User: The binder covers a mostly helical face of a betaproteobacterial acylphosphatase, where small and hydrophobic side chains lie among charged ones.

Target: MNSVLEARRLVISGQVQGVSFRAAMVTEARRHGARGWVRNLTGGQVEAVIGGSGETVALMIAWARRGPPAALVTQVLVEEAQPEALTDYEHFIQIASL

Starting minibinder: MLTFLEFLLEANISESDFDIIADMAKEFKELGLSAKSFKKSLKKFVKARYGKKAGDLVDKIDDKSAEKFFNFSDKEIKKFKKEFLKKSNQ

Predicted complex (target, then binder):
């Protein structure tokens, strides 16, 4: 298993809850070997931490700016994240909403 | 060999997937990744969505054409997208 070289935290705003965003993101992460998690936030955003090769992380960010067909993404804030936080994540999963 | 535009037309890339591909190039550049790395990841992306035959078309893209697309500014991407959509609708 390749080591996680990059990690990013995303906060995704717009009409992004109730549109299958999290499920679609899990599907895309599986296709491309990304690790991490995704959840809803109380304010209506979707939050994710994505880990993998730089190529995988870049692809997932590009995908997140569009989201699934029903979503209307207005902003994606991208922040550095620590790859160490994803060491125990072998896959990309939904976690409990906040 | 194919130009990047010819590849998009031959593989029948959708408008929404074009937008993802253009954003991939921007994110690759922001992370300091190369045009060669972008082309490799593009093959995986296209194969996953359009099948092996379409993914194999990525290998036929002229490297200079792929590098040119990779280095497009936002303005150049918008102009290129208009040309792509016009030709794909004909």
């Amino acid at each position: 298993m390749n080591s996680v070289l990059e990690a990013r935290r995303l906060v995704i705003s717009g009409q992004v809850q109730g549109v299958s965003f999290r499920a679609a993101m899990v599907t895309e992460a599986r296709r491309h070997g990304a690790r991490g998690w995704v959840r809803n936030l109380t304010g209506g955003q979707v939050e994710a931490v994505i880990g993998g090769s730089g190529e995988t992380v870049a692809l997932m960010i590009a995908w997140a700016r569009r989201g699934p067909p029903a979503a209307l993404v207005t902003q994606v804030l991208v922040e550095e994240a620590q790859p160490e936080a994803l060491t125990d994540y072998e896959h990309f999963i939904q976690i409990a909403s906040l | 060999m194919l130009t990047f535009l010819e590849f998009l037309l031959e593989a029948n890339i959708s408008e929404s997937d074009f937008d993802i591909i253009a954003d991939m190039a921007k994110e690759f550049k922001e992370l300091g990744l190369s045009a060669k790395s972008f082309k490799k990841s593009l093959k995986k992306f296209v194969k996953a969505r359009y099948g092996k035959k379409a993914g194999d078309l990525v290998d036929k893209i002229d490297d200079k054409s792929a590098e040119k697309f990779f280095n497009f500014s936002d303005k150049e991407i918008k102009k290129f997208k208009k040309e792509f959509l016009k030709k794909s609708n004909q």

How do they meet?

Advisor: The binder's second and third helices lie against target residues including A58, L59 and A62, flanked by E55, R65 and R66. All structures here are computed, as is every judgement that binding rises, falls or holds steady. Each variant is compared with the incumbent, the best design so far.

User: Binder Y50, in helix 3, has no steady target contact. Would Y50→K make a stronger or weaker binder?

Advisor: Weaker, by prediction, with no reliable placement on the target. The contacts don't explain why.

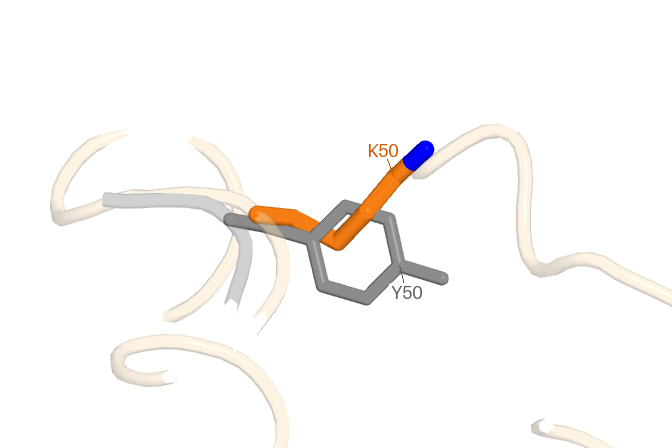
Binder Y50→K, with no target residue near enough to draw; close-ups show old side chains in gray, new ones in orange and target residues in blue. The close-ups each come from a single predicted structure, whose polar contacts are dashed; the description keeps to bonds found in a majority of the models.

User: Binder loop residue L33 rests on target G54 and E55. What is the verdict on L33→P?

Advisor: Unfavourable; predicted binding drops, and the docking becomes uncertain. Proline may constrain the loop while losing leucine's reach.

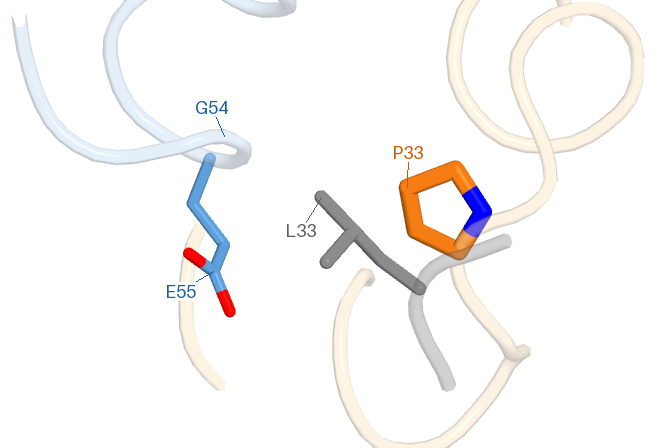
Binder L33→P beside target G54 and E55.

User: In helix 3, binder R49 forms a salt bridge with target E28 but sits near the like-charged target R31. Is R49→N a gain or a loss?

Advisor: A predicted loss, without a dependable pose. Short, neutral asparagine removes the repulsion but also the salt bridge, which may matter more.

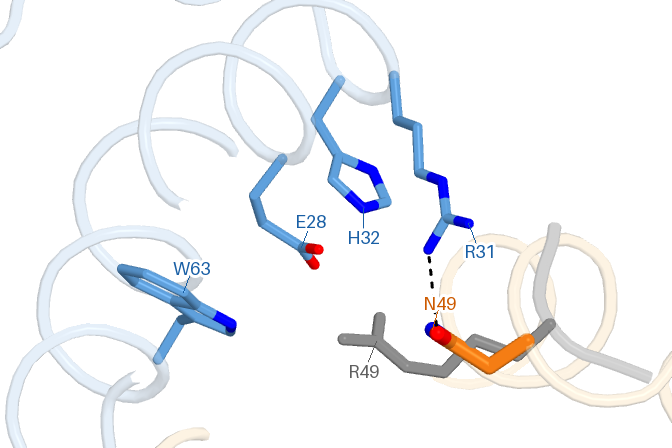
Binder R49→N near target E28, R31, H32 and W63.

User: Binder S37, also in helix 3, hydrogen-bonds to target E55. Is S37→I together with R49→W predicted to strengthen or weaken binding?

Advisor: To weaken it, leaving the binder's position unclear. Neither new side chain can reproduce the old polar interaction, but the blame cannot be divided between them.

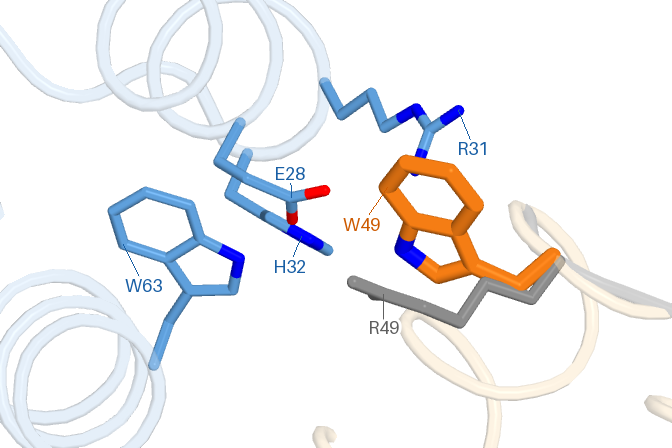
Binder R49→W, laid onto the earlier design's pose, with target E28, R31, H32 and W63.

User: Will the target be bound less tightly with just R49→L, replacing that partner of target E28?

Advisor: Yes, less tightly in the prediction, again with no convincing pose. Polar and hydrophobic replacements both fare worse, suggesting that arginine's charge and reach are useful here.

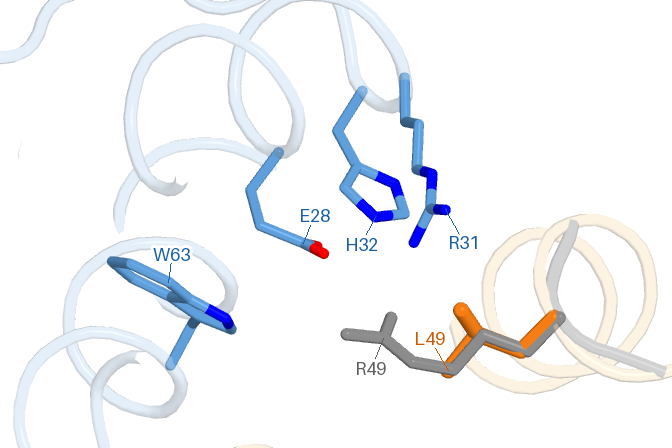
Binder R49→L, laid onto the earlier design's pose, with target E28, R31, H32 and W63.

User: Binder S41, in helix 3, only grazes target E55. Stronger or weaker with S41→T?

Advisor: Much stronger, as modelled, and this becomes the incumbent. T41 brushes target E55 and L59. Binder I20 gains contact with target A62, and binder S37 trades its hydrogen bond to E55 for packing. The added methyl may help seat the helices, though such light contact hardly explains so large a gain.

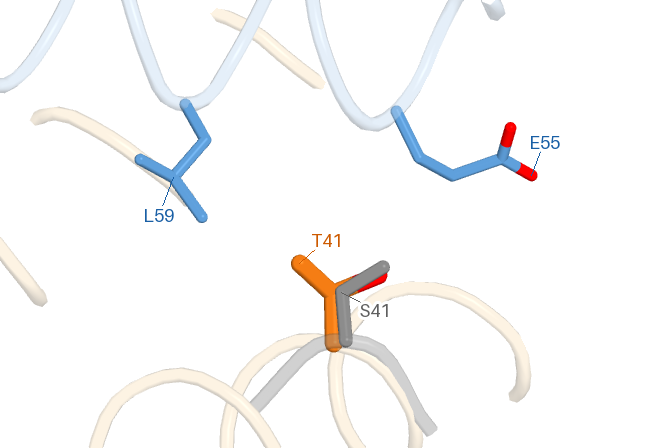
Binder S41→T with target E55 and L59.

User: Binder M24, in helix 2, lies against target L59 and A62. How would you judge M24→L?

Advisor: Very unfavourable; computed binding falls sharply. Leucine keeps L59 and touches target A58 but loses A62, while binder S37 reverts to hydrogen bonding with target E55. A branched side chain probably fits this patch less well than flexible methionine.

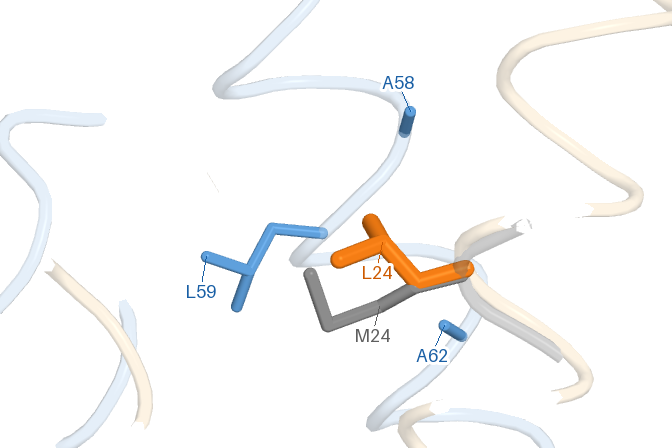
Binder M24→L with target A58, L59 and A62.

User: Binder A48, in helix 3, has no lasting hold on the target. Gain or loss for A48→S?

Advisor: Seemingly neither; the prediction is a wash, so A48 stays. Serine skims target R31 and H32, probably too lightly to matter.

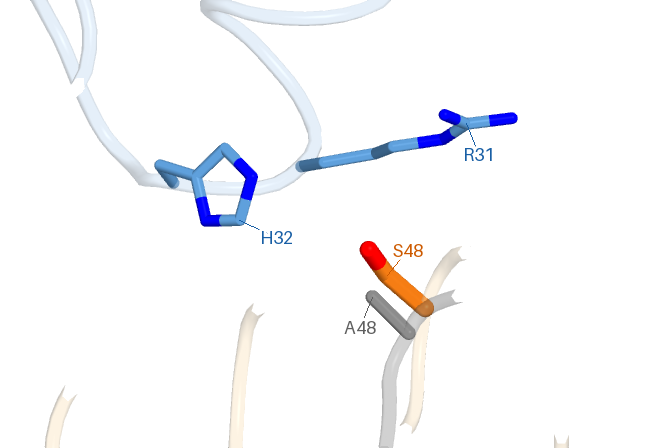
Binder A48→S near target R31 and H32.

User: Binder A66, in helix 5, also lacks a steady target contact. Does A66→V strengthen or weaken binding?

Advisor: Predicted binding stays about the same, and the mutation is not kept. Valine doesn't engage the target either, which likely explains the indifference.

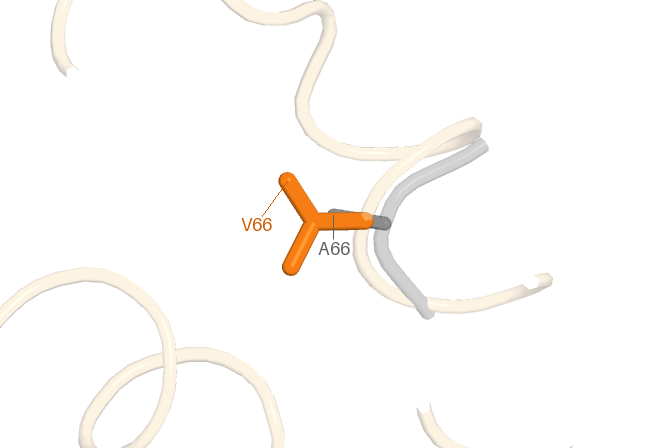
Binder A66→V, with no target residue near enough to draw.

User: From helix 3, binder F45 presses on target L59. Is the hold looser after F45→I?

Advisor: Yes, far looser by prediction, and no trustworthy pose emerges. Isoleucine is hydrophobic too, but probably cannot fill the space the ring occupies beside L59.

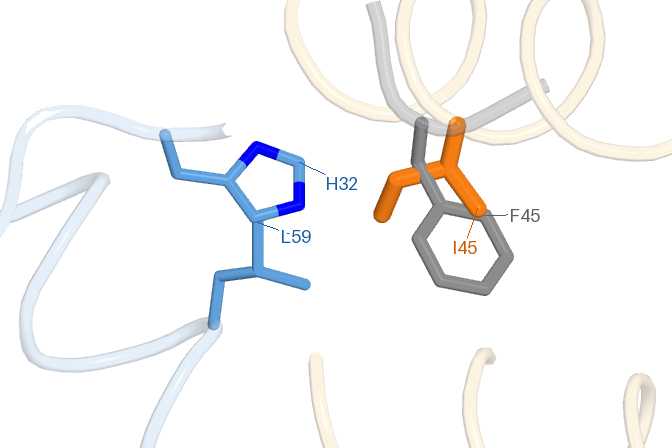
Binder F45→I with target H32 and L59.

User: Back at binder M24, over target L59 and A62, would M24→V be stronger or weaker?

Advisor: Predicted to be much weaker, with the placement now in doubt. Valine is shorter still than leucine and also branched, reinforcing the idea that this site suits a long, flexible chain.

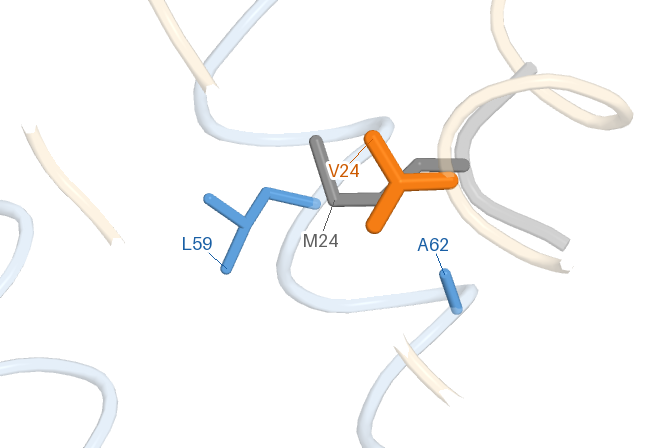
Binder M24→V with target L59 and A62.

User: In the incumbent's helix 2, D23 touches target A62 and forms a salt bridge with target R66. Your verdict on D23→Q?

Advisor: Strongly unfavourable for predicted binding. Glutamine gives up both and leans on target R65. Binder I20 also meets R65, binder L31 reaches target E6, and binder S37 hydrogen-bonds to target E55. However, binder D19, I20 and M24 lose target R66, W63 and L59, respectively. The negative charge seems to anchor the whole helix.

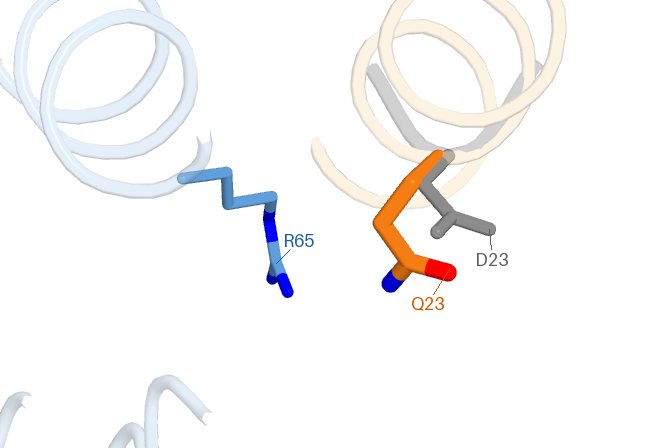
Binder D23→Q with target R65, the old binder laid onto the new pose.

User: Binder E27, in helix 2, lies across target A58, I61 and A62 and pairs with target R65. Is E27→W a gain or a loss?

Advisor: A loss, according to the prediction. Tryptophan keeps A58 and I61 and reaches target V78, but loses A62 and the salt bridge. Binder D23 switches from target R66 to R65, and binder M24 leaves A62. Extra hydrophobic bulk apparently cannot make up for the disrupted charge pairing.

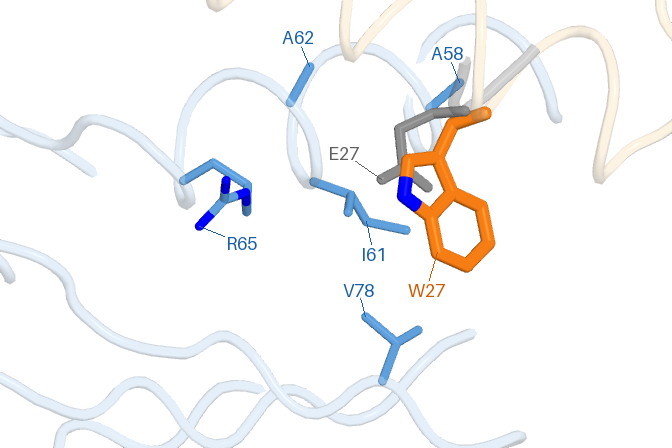
Binder E27→W with target A58, I61, A62, R65 and V78.

User: Binder L31, in helix 2, touches target G54 and A58, while the binder's own I61, in a loop, has no steady target contact. Do L31→M and I61→V together strengthen or weaken binding?

Advisor: They are predicted to strengthen it, and both join T41 in the incumbent. M31 keeps the old contacts and adds target E6 and V57; V61 still makes no steady contact. Methionine's reach is a plausible reason, but neither mutation is tested alone.

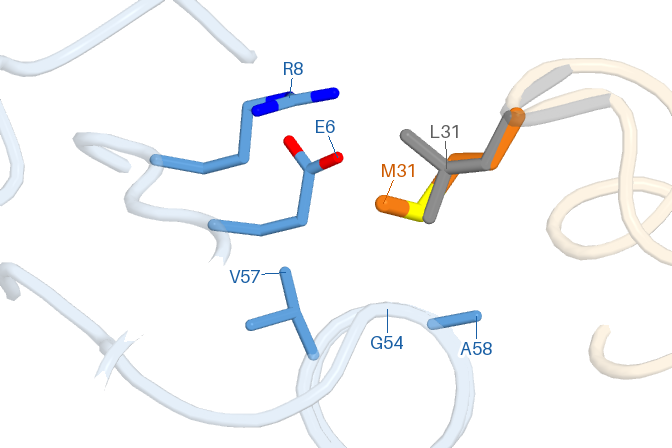
Binder L31→M with target E6, R8, G54, V57 and A58.

User: Binder S16, in helix 2, has no consistent target partner. Will binding be less tight after S16→H?

Advisor: No, it is expected to be tighter, and H16 is carried forward. Histidine lies against target R66 and hydrogen-bonds to the backbone of target G67, while binder T41 settles onto target L59. The larger polar ring probably bridges a gap that serine cannot.

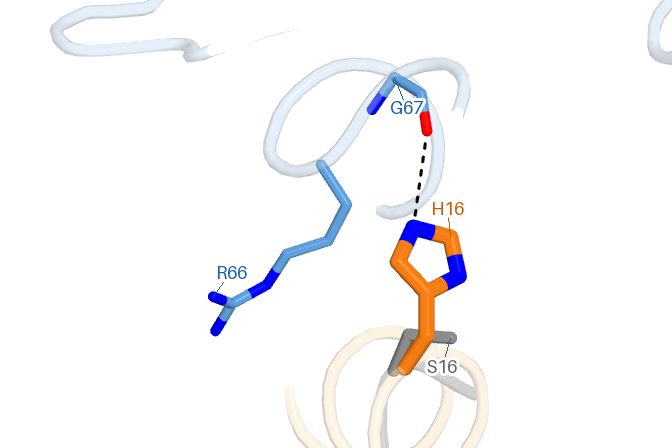
Binder S16→H with target R66 and G67.

User: Binder F28, in helix 2, sits on target E55 and A58. Stronger or weaker with F28→Y?

Advisor: Much weaker, as computed. Tyrosine touches the same residues, so the contacts don't explain it. Its hydroxyl may be crowded or buried without a partner.

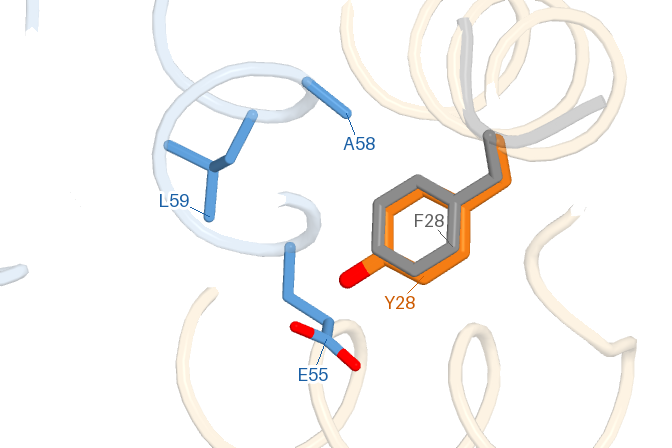
Binder F28→Y with target E55, A58 and L59.

User: Which design comes out best overall?

Advisor: The one carrying S16→H, L31→M, S41→T and I61→V. It is predicted to bind far better than the start, with a confidently modelled interface.

Final sequence: MLTFLEFLLEANISEHDFDIIADMAKEFKEMGLSAKSFKKTLKKFVKARYGKKAGDLVDKVDDKSAEKFFNFSDKEIKKFKKEFLKKSNQ

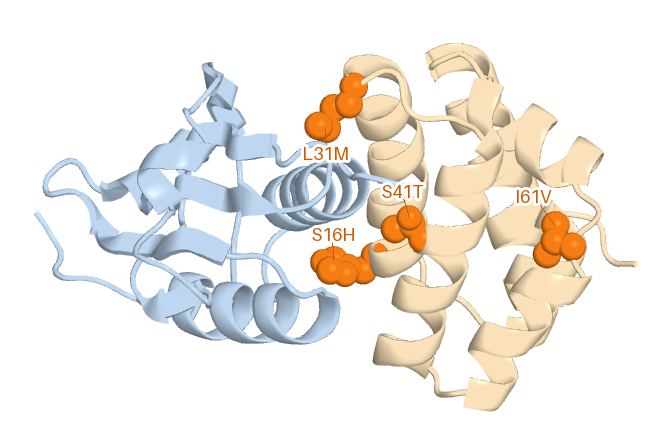
The final complex, with the target pale blue, the binder pale orange and side chains that differ from the start as orange spheres.

User: What does this target want from a binder?

Advisor: The predictions favor closely fitted hydrophobic side chains over target A58, L59 and A62: flexible methionine at binder 24, phenylalanine at 28 and 45, and small threonine at 41. Binder L33 and M31 cover the area around target G54, though M31's support comes from a paired mutation.

Around that core, they favor complementary charges: binder D19 and D23 against target R66, binder E27 against target R65, and binder R49 against target E28. Binder I20 packs against target W63 and R66, and histidine at 16 extends the interface to the target's G67 backbone.

They argue against removing the charges at binder 23, 27 or 49, branching at 24, a hydroxyl on the ring at 28, isoleucine at 45, proline at 33 and lysine at 50. Even a chemically conservative swap can cost much of the predicted binding.